# Nanobody substitutions against a LysR family protein

The target was a regulatory helix-turn-helix LysR family protein from Pasteurellaceae.

Target sequence: MQKTDELRTIVSFIQASQAGSFTQAAEVLGLTPAAVSKNVSTLEKSLGVRLFNRTTRSLSLTNEGKQFAEQAKIAVELLTQASENLRQANIAPCQRPIATS

Starting nanobody, numbered sequentially: QVQLVESGGGLVQPGGSLRLSCAASGINLSFGTAGWYRQAPGKQRELVARSVDPLITDYADSVKGRFTISRDNDKSTVYLQMNSLKPEDTAVYYCNIKWGVKSEKKVLDSWGQGTQVTVSS

This is the structural model for those sequences.
């Protein structure tokens, strides 16, 4: 699994926990509900734990899911801020280095 | 009631730059999807740039390398930096934000009223 695919499984999990359903998370992400469910299952297999309880009507987090969601949100927020700092800096044209010798 | 307020549009010469802002007071943008869309007269509204929280951005091919979407989550504000503007970029630009509301198991989908960008000499 590529590293970007791993990040997308985490993003799918976070969105599903935020929205309370795979269908609604898919709407936010521009994915299908099946893709979101697959991403969450891939994440669970990768971690060796279940993150959501098995219910038929709504999602609820397991204890492991709550702990991971808290830490994952912080980590993703830090990555987002780092990326946004670079994107905002990318407004100015790149200047050539001044030659020294 | 979430209110999206766009600003920063205006008249600019070709090759110029504008920075659009979308203030989304009362929303935590950290895990929402924010986007900019545009609609020129007689055309369908099209995606310009989309920031999928947290790490994914999409751009229309026509704006790649010239436009940059960004956000400042502390200010609940989404930006679109538009560089090297062309006459074909003339349109009304709309901010869109989607986010999940866990307590109501809903996705909120809000649009601004639009800001005009005109690129002409």
């Amino acid at each position: 699994m590529q590293k970007t695919d791993e990040l997308r499984t985490i993003v799918s999990f976070i969105q599903a926990s935020q929205a309370g359903s795979f269908t609604q998370a898919a709407e936010v992400l521009g994915l299908t509900p099946a893709a979101v469910s697959k991403n969450v299952s891939t994440l669970e297999k990768s971690l060796g734990v279940r993150l959501f309880n098995r219910t038929t009507r709504s999602l609820s987090l397991t204890n492991e899911g709550k702990q991971f969601a808290e830490q994952a949100k912080i980590a993703v927020e830090l990555l987002t801020q780092a990326s946004e700092n670079l994107r905002q800096a990318n407004i100015a044209p790149c200047q050539r280095p001044i030659a020294t010798s | 009631q979430v209110q999206l307020v766009e600003s920063g549009g205006g008249l600019v010469q070709p090759g110029g730059s504008l920075r659009l802002s979308c203030a989304a007071s009362g929303i935590n943008l950290s895990f929402g999807t924010a986007g900019w869309y545009r609609q020129a007269p007689g055309k369908q509204r099209e995606l310009v740039a989309r920031s999928v929280d947290p790490l994914i951005t999409d751009y229309a091919d026509s704006v790649k390398g010239r436009f940059t979407i960004s956000r400042d989550n502390d200010k609940s504000t989404v930006y679109l930096q538009m560089n090297s503007l062309k006459p074909e970029d003339t349109a009304v630009y709309y901010c869109n934000i989607k986010w999940g509301v866990k307590s109501e198991k809903k996705v909120l989908d809000s649009w601004g009223q639009g800001t005009q960008v005109t690129v002409s000499s």

All structures and changes in binding were predicted computationally, and none was confirmed by measurement.

## Trial 1: F31W and L55F

The starting design, the first parent, could not be placed reliably on the target, so its F31 (CDR1) and L55 (CDR2) had no assignable partners. Given F31W and L55F, the binder was predicted to bind about as before. The larger aromatic side chains left the pose unresolved, and the parent was kept.

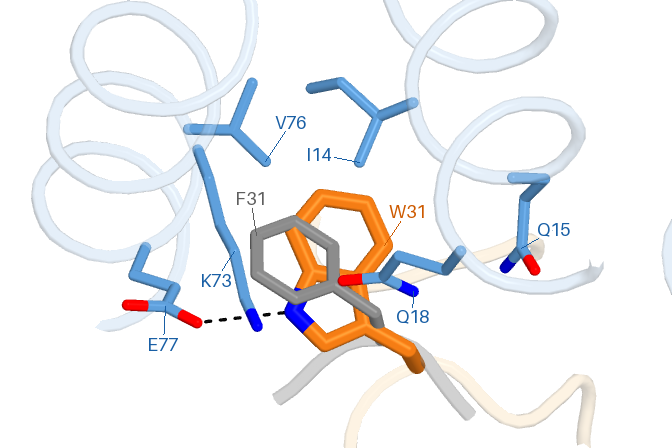
F31W near target I14, Q15, Q18 and K73, with the old side chain gray, the new one orange and target residues blue. Throughout, dashed lines are the polar contacts of just the one model drawn; the text follows the consensus of the predictions, so the two can differ.

## Trial 2: S30N and K106N

Binder S30 (CDR1) and K106 (CDR3) likewise lacked defined contacts. Introducing S30N and K106N lowered the predicted affinity. No dependable pose emerged to explain the loss, and both were dropped.

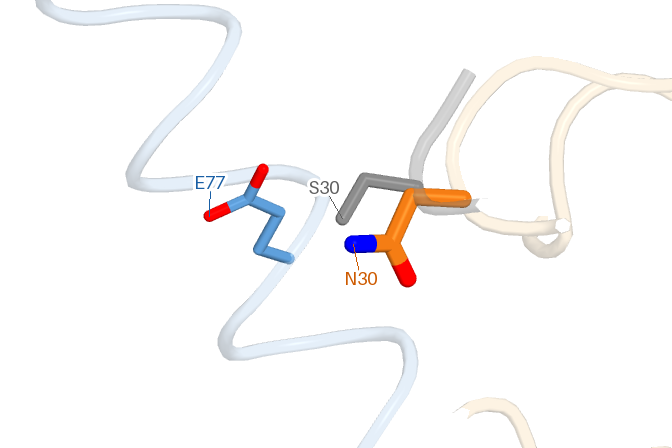
S30N near target E77.

## Trial 3: K105R and K106T

K105R and K106T replaced adjacent CDR3 lysines whose partners were unknown. The prediction was little effect on binding. One positive charge was preserved and one removed, but placement remained uncertain and the parent stood.

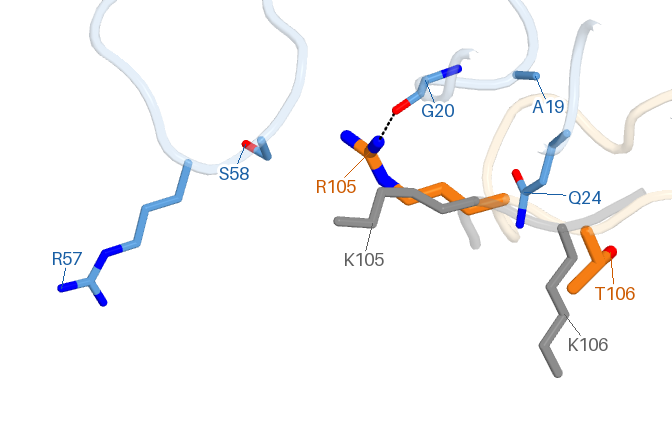
K105R and K106T near target A19, G20 and Q24.

## Trial 4: F31T and T33W

Neither F31 nor T33 in CDR1 had an established contact. Introduced together, F31T and T33W compromised the computed affinity. They shifted aromatic bulk along the loop, but without a credible pose the cause was unclear. Neither was kept.

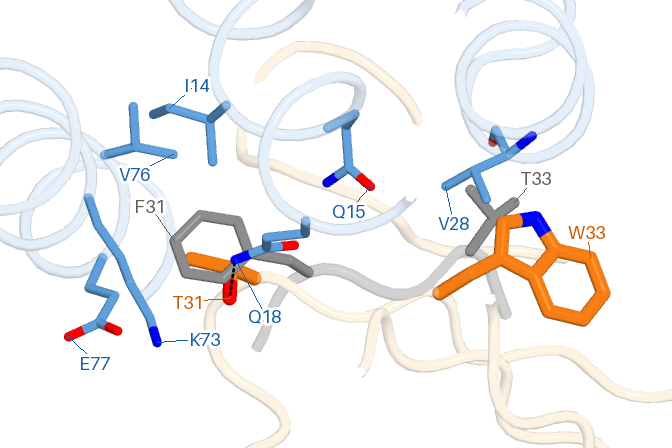
F31T and T33W near target Q15, Q18, V28 and K73.

## Trial 5: L55G and V107F

Binder L55 and V107 (CDR3) were aliphatic residues with no known partners. With L55G and V107F, the binder was expected to bind more weakly. The still unsettled model could not distinguish the removed side chain from the added ring as the cause, and both were discarded.

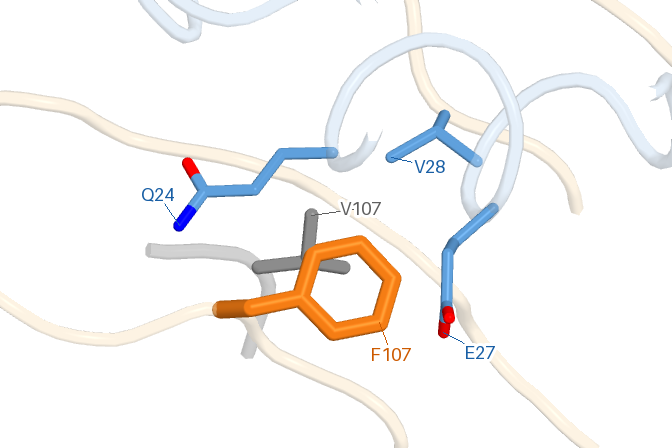
V107F near target Q24, E27 and V28.

## Trial 6: F31L and G100I

Binder F31 and G100 (CDR3) had no reliable position against the target. Introducing F31L and G100I left the predicted affinity about the same. The two aliphatic replacements brought no defined interface, and the parent remained.

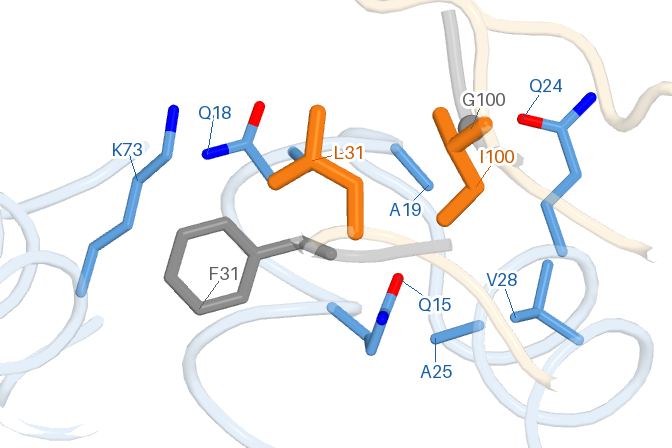
F31L and G100I near target Q15, Q18, A19 and V28.

## Trial 7: K102L and K106M

K102L and K106M exchanged two CDR3 lysines, neither with assigned contacts, for hydrophobic residues. The calculation pointed to reduced binding. The pose stayed too uncertain to show why, and the pair was set aside.

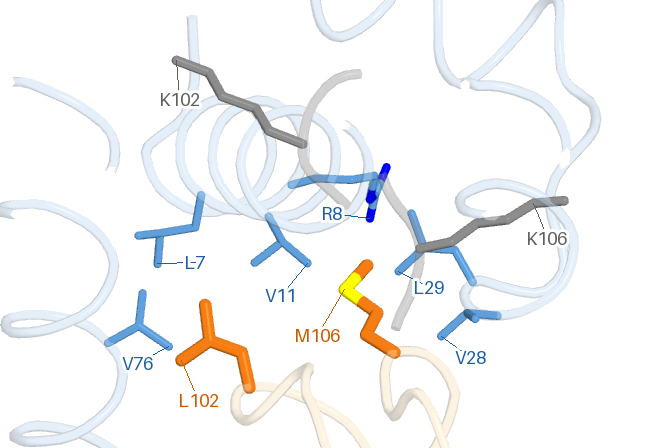
K102L and K106M near target L7, V11, V28 and L29, with the old binder laid onto the new pose.

## Trial 8: P54D and L55I

What P54 and L55 in CDR2 touched was unknown. Placed in the binder, P54D and L55I gave a poorer predicted affinity. There were again no trustworthy contacts to interpret, and the starting design remained the parent.

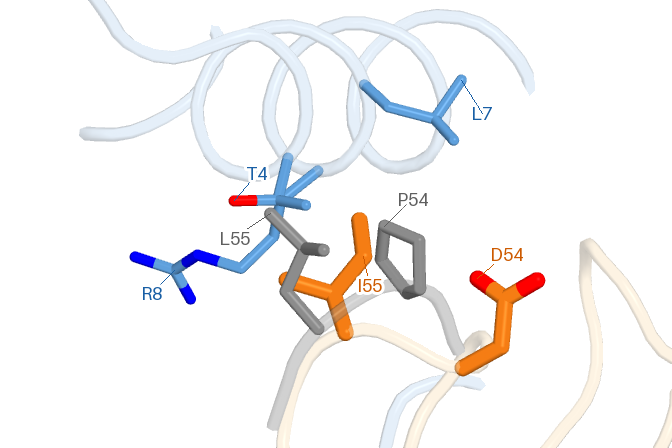
P54D and L55I near target T4, L7 and R8, with the old binder laid onto the new pose.

## Trial 9: V52P and W99N

Binder V52 (CDR2) and W99 (CDR3) also had no defined partners. Given V52P and W99N, the binder was predicted to bind better, and this design became the parent.

A credible pose now appeared, with P52 grazing target V11 and L29, and N99 brushing target V28. Such light contacts suggested an indirect effect: proline may have restrained CDR2, or losing tryptophan may have let CDR3 settle.

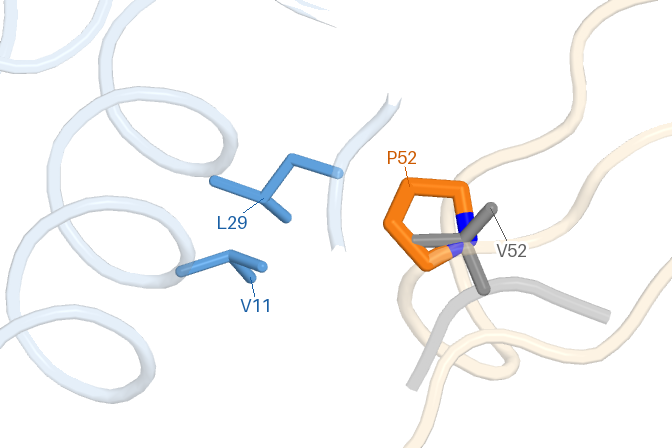
V52P near target V11 and L29.

## Trial 10: P52L and P54I

Binder P52 lightly touched target V11 and L29, while P54 rested on target T80. Introducing P52L and P54I lowered the computed affinity. The pose became uncertain again, perhaps because CDR2 needed at least one proline to hold its shape. The parent was retained.

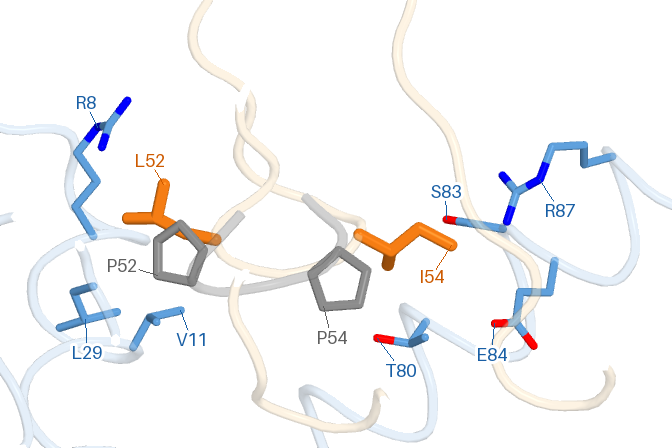
P52L and P54I near target V11, L29, T80 and E84.

## Trial 11: G100I and K105R

Binder G100 only skimmed target V28, and K105 made a backbone hydrogen bond with target Q24. For G100I with K105R, the prediction was enhanced binding, and both were carried forward.

The pose shifted. I100 lay against target A19, Q24 and V28, while R105 preserved the hydrogen bond. Isoleucine plausibly covered nonpolar surface that glycine could not reach. Each substitution had appeared in a neutral pair (trials 3 and 6), so the benefit may have required their combination or an already settled pose.

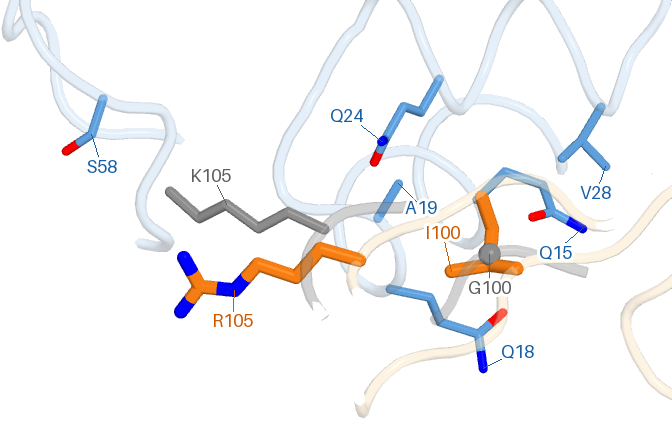
G100I and K105R near target Q18, A19, Q24 and V28.

## Trial 12: D53M and T57K

In CDR2, D53 lay against target V11, and T57 just reached target R8. Introduced together, D53M and T57K improved the predicted affinity, giving a new parent.

M53 packed against target L7, while K57 remained at the edge of target R8. Binder P52 settled onto target L29. In the framework, R71 gained a backbone hydrogen bond with target R87, although R19 approached that same positive charge. Methionine probably suited the hydrophobic helix face better than a carboxylate, which is costly to bury, but its share was not isolated.

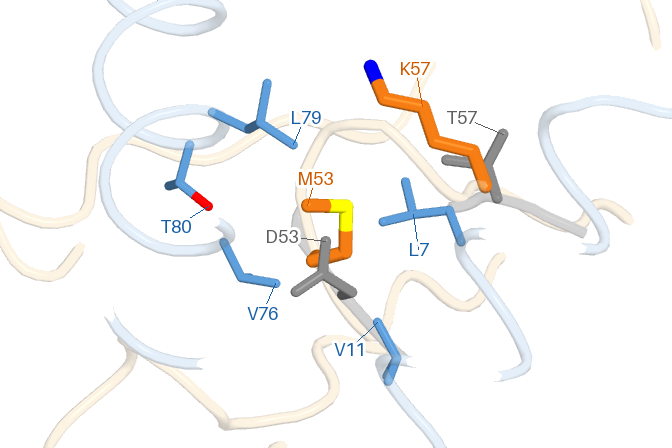
D53M and T57K near target L7, V11, V76 and L79.

## Trial 13: T33W and R50N

Binder T33 lay against target V28 and hydrogen-bonded to its backbone, while R50 (CDR2) covered target G30. With T33W and R50N, the binder was expected to bind far worse, and the parent was kept.

W33 contacted target V28 and L29 but lost the hydrogen bond, and N50 had no lasting partner. Binder P52 left target L29, and binder R71 lost its bond to target R87. Tryptophan, also present in the unfavorable trial 4, may have crowded a site suited to a small polar residue, though the shortened residue 50 could equally have mattered.

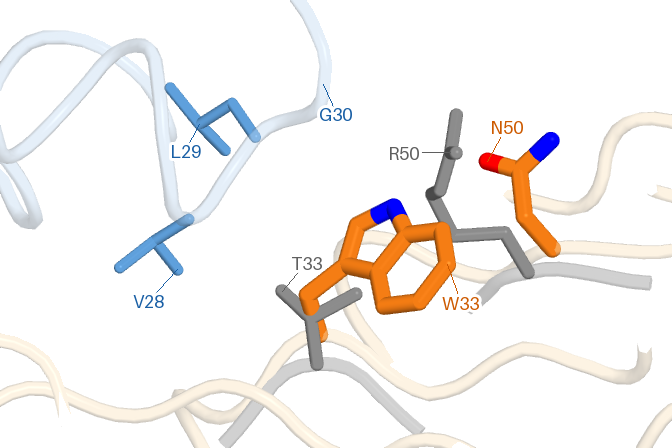
T33W and R50N near target V28, L29 and G30.

## Trial 14: P54Q and K106N

Binder P54 rested on target T80, and K106 grazed target Q24. Introducing P54Q and K106N left the computed affinity essentially unchanged, and neither was adopted.

Both new residues kept their predecessors' contacts. Binder F31 gained target Q18 and M53 gained target I14 and Q15, but I100 lost target Q18 and N73 lost a backbone hydrogen bond with target E84. These changes may have cancelled out.

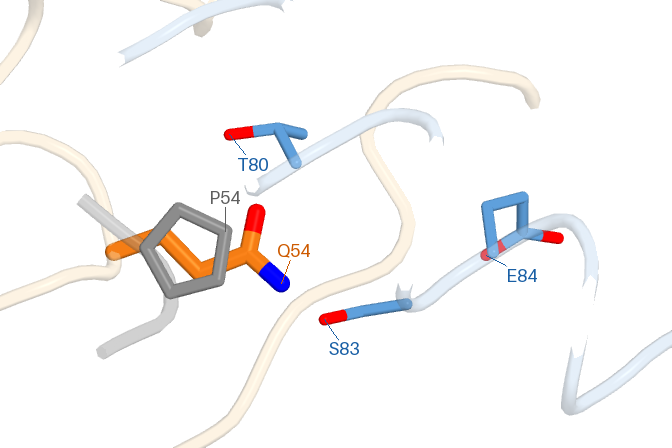
P54Q near target T80, S83 and E84.

## Trial 15: F31P and P52E

Binder F31 nestled among target I14, K73, V76 and E77 and made a backbone hydrogen bond with target Q15. Binder P52 sat against target L29. For F31P with P52E, the forecast was a large loss of binding, so the parent stood.

The pose could no longer be defined. Proline removed both the aromatic ring and the backbone NH at position 31, while glutamate brought charge to a nonpolar site. Either could have accounted for the loss.

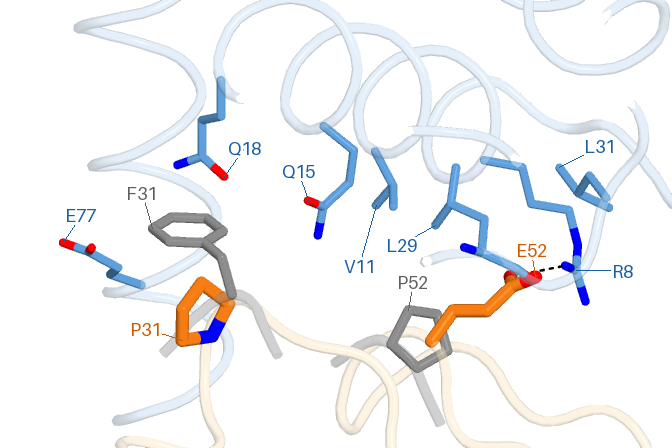
F31P and P52E near target V11, Q15, Q18 and L29.

## Trial 16: P54G and K106R

The parent still had P54 against target T80 and K106 just touching target Q24. Introduced into it, P54G and K106R improved the predicted affinity, and both were kept.

G54 lightly touched target T80 and E84, and R106 grazed target Q24. Binder F31 and M53 gained the same contacts as in trial 14, so those alone hardly explained the result. Binder R71 lost its bond to target R87, but like charges also separated: binder R19 from target R87, and binder D72 from target E84. Glycine may have allowed an adjustment that relieved repulsion, though arginine's contribution could not be excluded.

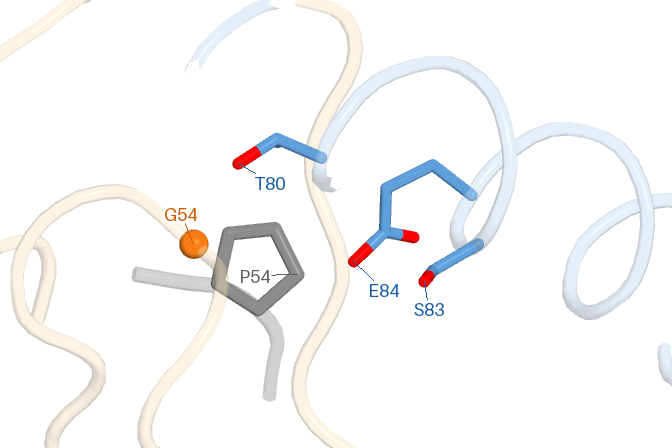
P54G near target T80, S83 and E84.

## The resulting design

The design from trial 16 was the best overall, with a confidently modelled interface and far better predicted binding than the start. It carried V52P, D53M, P54G, T57K, W99N, G100I, K105R and K106R.

Final sequence: QVQLVESGGGLVQPGGSLRLSCAASGINLSFGTAGWYRQAPGKQRELVARSPMGLIKDYADSVKGRFTISRDNDKSTVYLQMNSLKPEDTAVYYCNIKNIVKSERRVLDSWGQGTQVTVSS

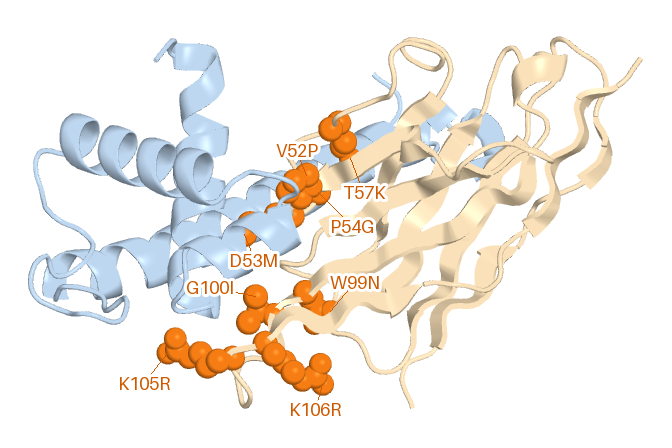
The final complex, with the target pale blue, the binder pale orange and side chains differing from the start as orange spheres.

## What the predictions favored

The predictions favored hydrophobic coverage of the target's helices. Binder F31 met target I14, Q18, K73 and E77. In CDR2, P52 met target L29, M53 spanned target V11, I14, Q15 and V76, L55 covered target L7, V76, L79 and T80, and I56 met target R8 and V11. In CDR3, branched I100 and V107 converged on target V28.

Polar residues complemented this packing. Binder T33 and R105 hydrogen-bonded to the backbones of target V28 and A19, respectively, and the long R50 reached target G30. Binder K57 and D58 formed salt bridges with target E84 and R8, respectively, although K57 also lay near the like-charged target R87.

Since substitutions came in pairs, the preferences applied to combinations. The favored designs had proline at binder position 52, a nonpolar residue at 53, glycine at 54, and threonine rather than tryptophan at 33. The predictions argued against replacing P52 and P54 with bulky aliphatic residues together, and most strongly against pairing bulk at 33 with a short residue at 50, or proline at 31 with a negative charge at 52.